Client: A tryptophan on a helix marks the site on my target, the FAD assembly factor SdhE from Alphaproteobacteria. The binder is a nanobody.

Target sequence: MGNSKEKKIKKLIFRSMHRGTKEMDIILGNFANKYLHNFSDDELNEFATILEIPDDILFNWYMKKSNIPEIYKTKILKLIMNFKVAS

Starting nanobody: QVQLAESGGGLVQPGGSLRLSCSASGGNFDLRAAGWYRQAPGKQRELVASIFGLINPLTNYADSVKGRFTISRDNVEKRVYLEMNNLKPEDTAVYYCNAYIRGVDYWGQGTQVTVSS

The two are predicted to dock like this:
Amino acid sequence: MGNSKEKKIKKLIFRSMHRGTKEMDIILGNFANKYLHNFSDDELNEFATILEIPDDILFNWYMKKSNIPEIYKTKILKLIMNFKVAS
Amino acid sequence: QVQLAESGGGLVQPGGSLRLSCSASGGNFDLRAAGWYRQAPGKQRELVASIFGLINPLTNYADSVKGRFTISRDNVEKRVYLEMNNLKPEDTAVYYCNAYIRGVDYWGQGTQVTVSS
């Protein structure tokens, strides 16, 4: 039971790093490594749903090339879209 | 061309119930992200309920409808529903179906819901 959350986090980190586009692998992989261990179950479920979004759409939002539709505006998506890969 | 069509609006007494339906047609797509908006006369259109995600669906509701309204979706039939219970006069509005499909927002024409004695 306690290990269920850790398995979910490990799977989500893996999914974040293996999306098939270099840019989104870097952005989402670094985000996941930094934040997921501190997320609640609800926040982890929200993150999992965000990973269903195609990379081209996510990247266009991240680069501010298109507006995020209101129905996608969630706490975790906002956090991702403002995340700076470490410099 | 994607088209959205709402149905199920009408006149109902306070405390009553209605079920809105939205059908999506005109292509081969998944209904990944959809919602219901409403607009009362003289007011701005507001998001009432939304659902997104196929595998791990998330729902969200306006505070004014939490516990009374339920959004659901049928991905096979490409339908979105809004179950409205314990309706109040302030729920009176035109209700619009919205879907975000391949980067584009689509809107239905709206269905009138009137809650009055």

How do they meet?

Consultant: All structures and binding effects here come from a model, with no experiment behind them. Numbering runs sequentially along each chain, rather than by an antibody scheme.

That tryptophan, W61, joins target P69 and Y72 in contacting Y100 of the nanobody's CDR3. CDR2 lies against target E46, T49, E52, I71, Y72 and T74, with backbone hydrogen bonds to T49 and E52. In CDR1, A33 meets target I71 and Y72, while framework residues Y37 and L47 reach target E70. This design is our initial baseline, the running best against which mutations are judged.

Client: What happens with G53N, Y100F and D105G together?

Consultant: Predicted binding is weaker, and the model cannot place the nanobody reliably. In the baseline, G53 in CDR2 grazes target T49 and E52, and D105 in CDR3 grazes target P69. Y100F keeps the ring that faces W61 but removes its hydroxyl. Any of the three could be responsible.

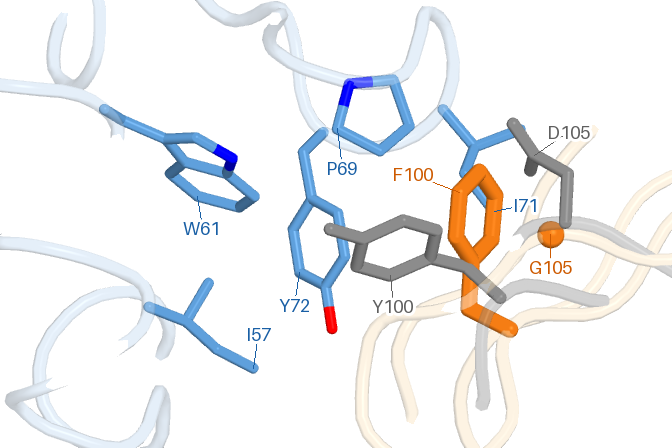
Y100F and D105G overlaid on the baseline pose near target W61, P69 and Y72, with old side chains gray, new ones orange and target residues blue. In every panel, a dashed line is a polar contact in that particular model; the text goes by what most predictions agree on, which may be fewer bonds.

Client: How about R32P, F52Q and L58M?

Consultant: This design has stronger predicted binding and becomes the baseline. In CDR2, Q52 keeps the phenylalanine's contacts with target T49 and Y72, loses T74, and adds a hydrogen bond to the backbone of target I71. M58 meets target E46 and T49, as leucine did. In CDR1, P32 still brushes target Y72 but no longer E52. Proline may stiffen that loop, though no single mutation can be credited.

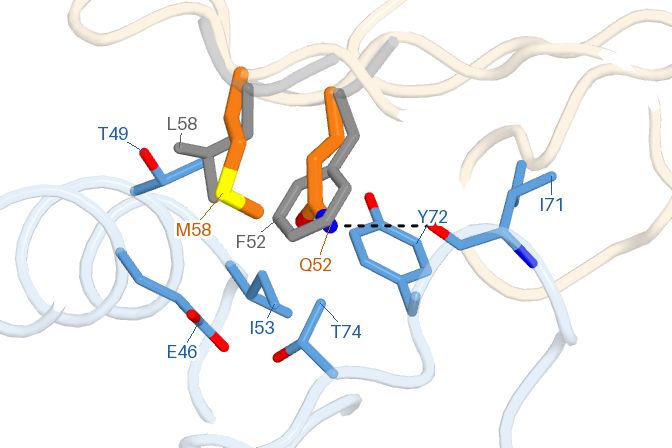
F52Q and L58M with target E46, T49, I71, Y72 and T74.

Client: What does I55V do?

Consultant: Predicted binding is essentially unchanged, so I55 stays. Both residues at this CDR2 position lie against target E52 and hydrogen-bond to it through the backbone, which suggests that isoleucine's extra carbon adds little.

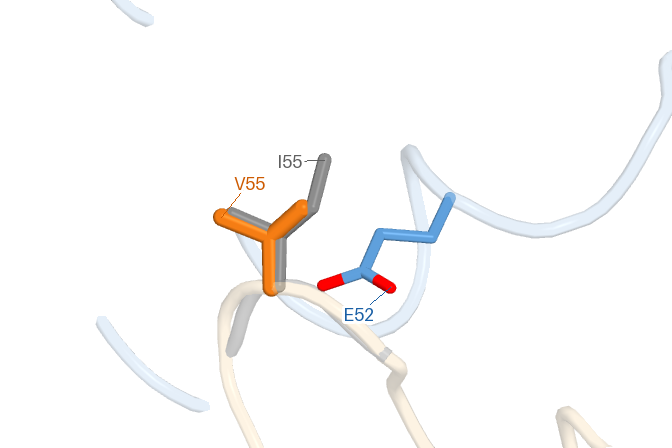
I55V beside target E52.

Client: And G35P?

Consultant: It makes predicted binding much weaker. G35, at the end of CDR1, lightly touches target I71, and with proline there is no dependable model of the complex. The ring may crowd I71 or distort the nanobody's own strand.

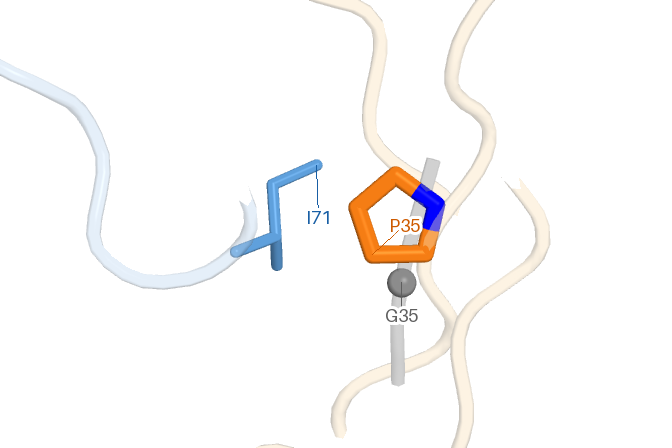
G35P beside target I71.

Client: How does G53H fare?

Consultant: Much weaker binding is predicted. The glycine skims the target helix at T49 and E52, whereas the histidine design finds no convincing position. An imidazole ring may need more room than that close approach leaves.

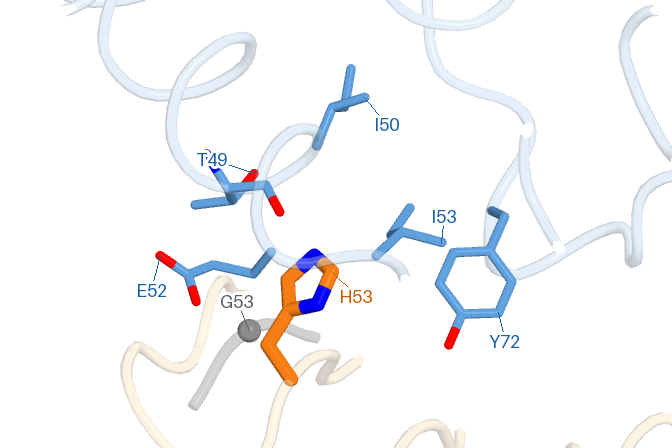
G53H with target T49, I50, E52, I53 and Y72.

Client: What about M58L, restoring the original leucine?

Consultant: Predicted binding is stronger, and this is the new baseline, with R32P and F52Q retained. Methionine contacted target E46 and T49, but leucine here contacts only T49, and the hydrogen bond from nanobody Q52 to target I71 disappears. The contacts therefore don't explain the gain. Leucine's lower flexibility might make it cheaper to hold in place.

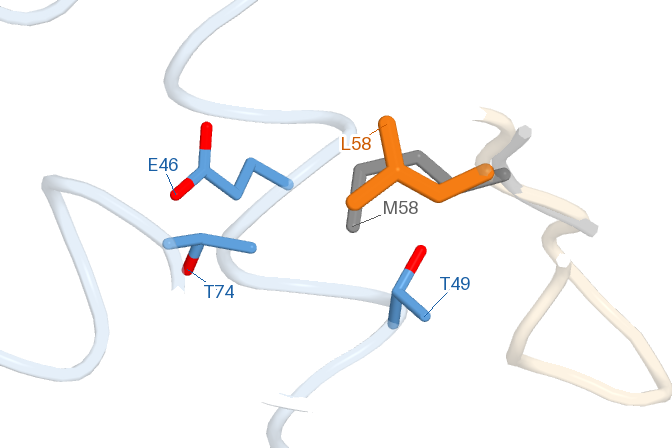
M58L with target E46, T49 and T74.

Client: What is the effect of G53R?

Consultant: The design is predicted to bind far more weakly. Glycine's light contact with target T49 and E52 gives way to an uncertain placement of the whole nanobody. Arginine could in principle pair with a nearby glutamate, but its bulk probably matters more than its charge.

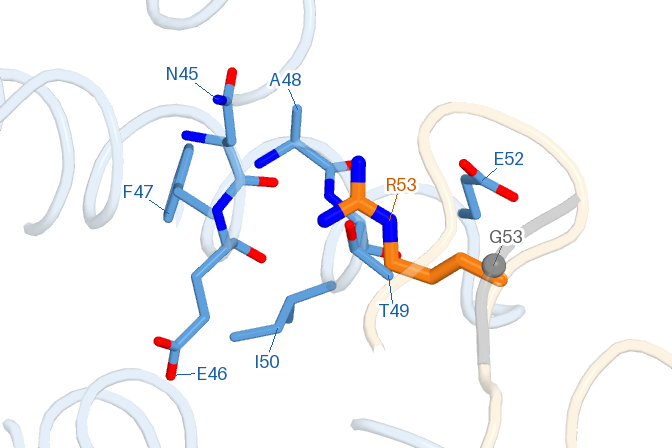
G53R overlaid on the baseline pose near target E46, A48, T49 and E52.

Client: And L54V?

Consultant: Predicted binding stays about level, and the baseline keeps L54. This CDR2 residue hydrogen-bonds to target E52 through its backbone, which valine does equally. Elsewhere, a contact that nanobody L47 makes with target I71 in the baseline is lost, at no evident cost.

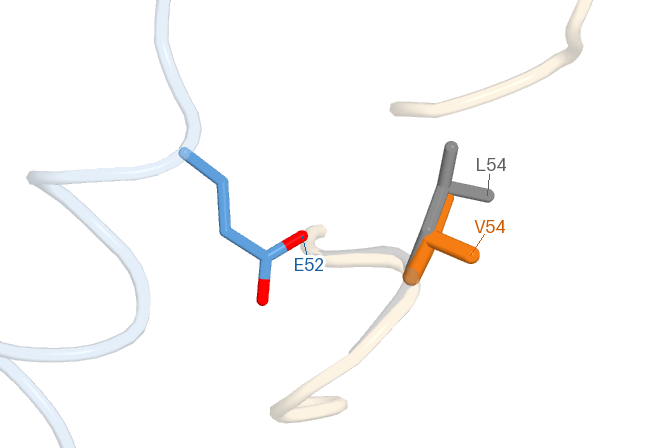
L54V beside target E52.

Client: How does G53I compare?

Consultant: Predicted binding is far weaker. Where glycine just reached target T49 and E52, isoleucine leaves the model without a trustworthy arrangement. A hydrophobic side chain does no better than the polar ones, pointing to a lack of space or to a backbone shape that only glycine adopts easily.

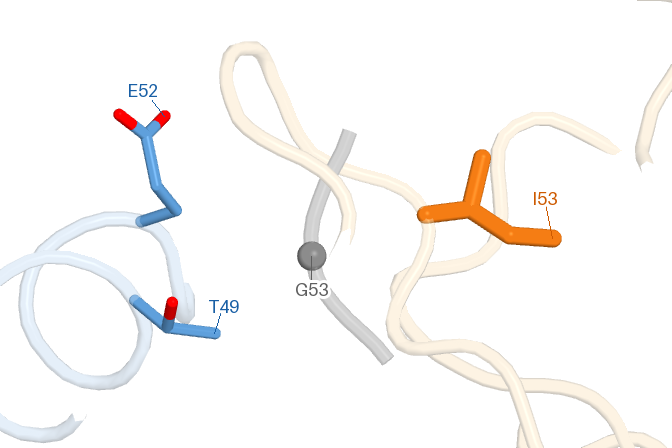
G53I with target T49 and E52.

Client: What about combining G35S, Y100L and D105Y?

Consultant: Together they give much weaker predicted binding, with no reliable complex. Baseline Y100 rests against target I57, W61, P69 and Y72, a largely hydrophobic patch that suits an aromatic ring, and leucine has no ring to offer. Serine adds bulk near target I71, and the new tyrosine adds it near P69. Their effects can't be separated.

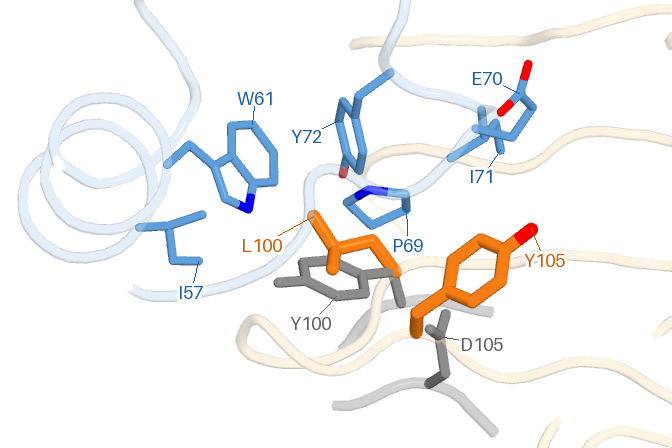
Y100L and D105Y with target I57, W61, P69 and Y72.

Client: And A33F, S50V and Q52V in one design?

Consultant: Again the prediction is much weaker binding, and the nanobody's placement becomes uncertain. In the baseline, A33 meets target I71 and Y72, S50 in CDR2 meets I71, and Q52 meets T49 and Y72. Phenylalanine may overfill the space that alanine occupies, but either valine could also contribute.

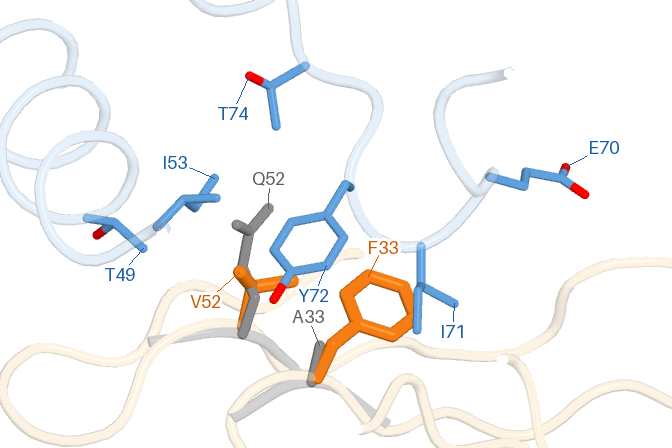
Q52V and A33F overlaid on the baseline pose near target T49, I71 and Y72.

Client: What does S50N do alone?

Consultant: Predicted binding becomes far weaker. Asparagine still contacts target I71, as serine did, but nanobody L47 loses its own contact with I71. That loss was harmless with L54V, so it is unlikely to be the whole explanation. A larger polar amide may simply fit poorly against the hydrophobic isoleucine.

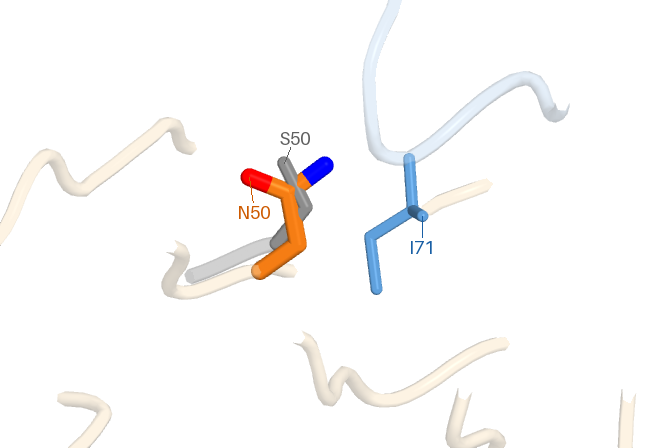
S50N beside target I71.

Client: How about L54Y?

Consultant: The model predicts weaker binding. The backbone hydrogen bond to target E52 survives and the ring gains no new partner, so the contacts offer no clear reason. Since valine was tolerated, this position may prefer a modest aliphatic side chain.

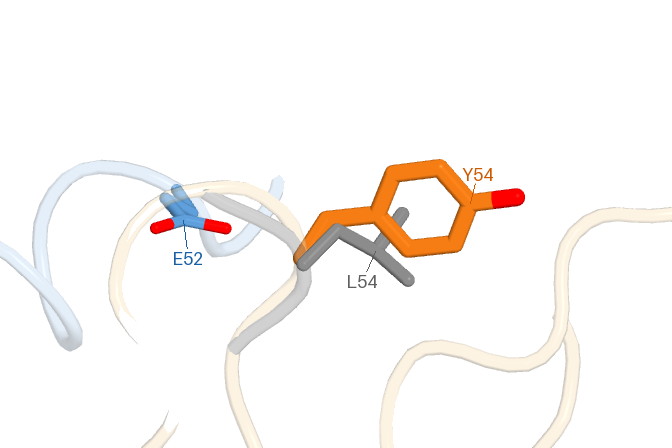
L54Y beside target E52.

Client: And I55R?

Consultant: There is little change in predicted binding, so the baseline stands. Arginine keeps the backbone hydrogen bond to target E52, loses isoleucine's packing against it, and forms no salt bridge. Taken with I55V, this suggests the backbone matters more here than the side chain.

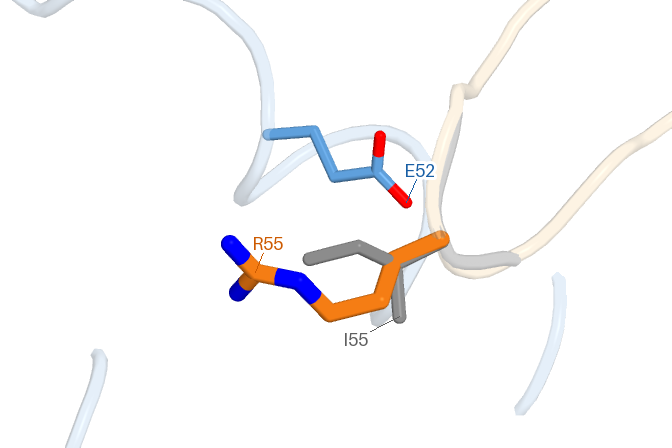
I55R beside target E52.

Client: What comes of G35F?

Consultant: Far weaker predicted binding. Glycine's slight contact with target I71 is replaced by a complex the model cannot settle. Phenylalanine and proline differ greatly, yet both fare badly, so the likeliest reading is that I71 needs the space glycine leaves open.

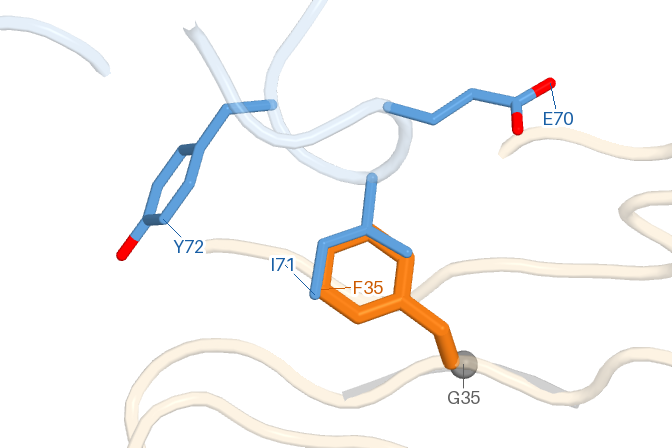
G35F overlaid on the baseline pose near target E70, I71 and Y72.

Client: What about A33F, I55V and N56P together?

Consultant: This design's predicted binding is much weaker, with no credible docking. Baseline N56, in CDR2, lies against target A48 and T49, makes backbone hydrogen bonds to T49 and E52, and forms a further hydrogen bond to E52. Proline has neither a backbone NH nor a polar side chain to sustain that network. A33F may also crowd target I71 and Y72. I55V was neutral alone, so suspicion falls on the other two.

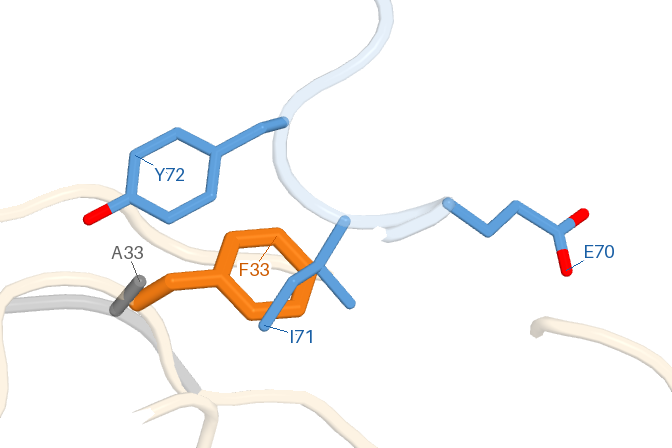
A33F overlaid on the baseline pose near target E70, I71 and Y72.

Client: How does Q52I fare?

Consultant: Predicted binding is stronger, and Q52I is carried into the baseline. Glutamine contacted target T49 and Y72, and isoleucine keeps both while adding I71, although nanobody A33 loses touch with I71. A branched hydrophobic side chain plausibly suits these nonpolar surfaces better than an amide whose hydrogen bond had already gone.

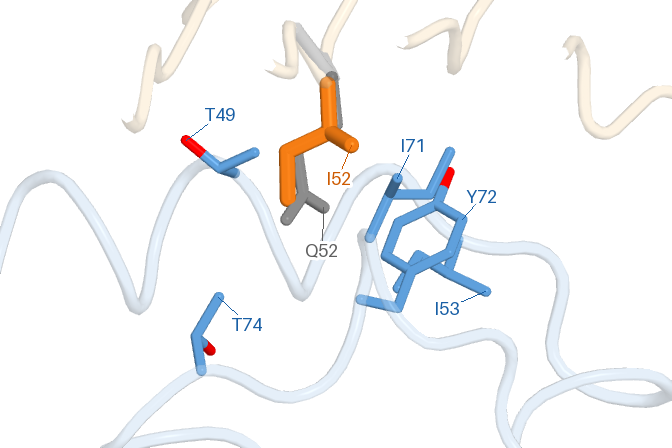
Q52I with target T49, I53, I71, Y72 and T74.

Client: And G53D?

Consultant: Binding is predicted to be much weaker. As with the other replacements for this glycine, its light contact with target T49 and E52 gives way to an unresolved complex. Repulsion from E52 could contribute, but arginine and isoleucine fared badly too, so space or backbone shape is the more general explanation.

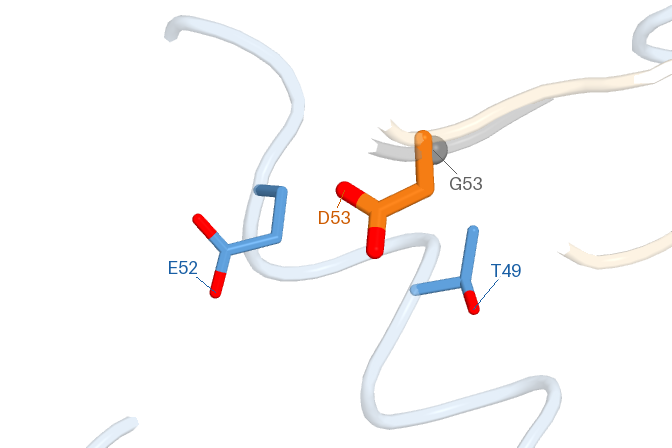
G53D with target T49 and E52.

Client: What does Y100D do?

Consultant: It leaves predicted binding far weaker. Tyrosine spans target W61, P69 and Y72, while aspartate reaches only Y72. The probable cost is the lost ring surface, together with a charge placed beside a hydrophobic patch.

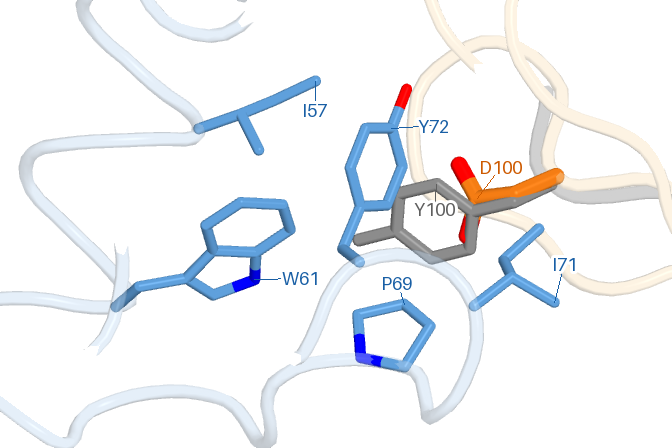
Y100D with target I57, W61, P69, I71 and Y72.

Client: Which design comes out best overall?

Consultant: The one carrying R32P and F52I relative to the start. Its predicted binding is much stronger than the starting design's, and its interface is modelled with confidence. R32P never appears alone, so its own contribution is unknown.

Final sequence: QVQLAESGGGLVQPGGSLRLSCSASGGNFDLPAAGWYRQAPGKQRELVASIIGLINPLTNYADSVKGRFTISRDNVEKRVYLEMNNLKPEDTAVYYCNAYIRGVDYWGQGTQVTVSS

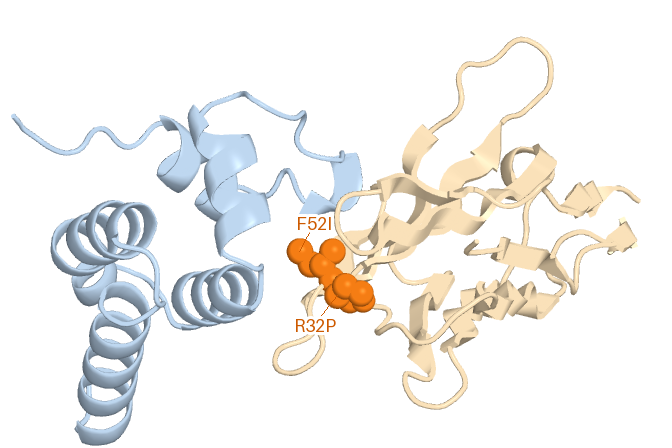
The final complex, with the target pale blue, the nanobody pale orange and the side chains that differ from the start as orange spheres.

Client: So what does this target want from a binder?

Consultant: The predictions favor hydrophobic contact around the target's I71 and Y72, with hydrogen bonds along its neighboring helix. On the nanobody, that means isoleucine at 52 against target T49, I71 and Y72, and tyrosine at 100 across target W61, P69 and Y72. The backbone of nanobody residues 54 to 56 holds target E52, helped by the N56 side chain, and leucine is preferred to methionine at 58. Framework Y37 hydrogen-bonds to target E70 and L47 rests against E70 and I71, though neither was varied.

The predictions also favor keeping the nanobody small where the target comes close: glycine at 35 and 53, serine at 50 and, less certainly, alanine at 33. Position 55 accepts valine or arginine, and 54 accepts valine. They argue against tyrosine at 54, aspartate at 100, possibly proline at 56, and above all added bulk at the two glycines.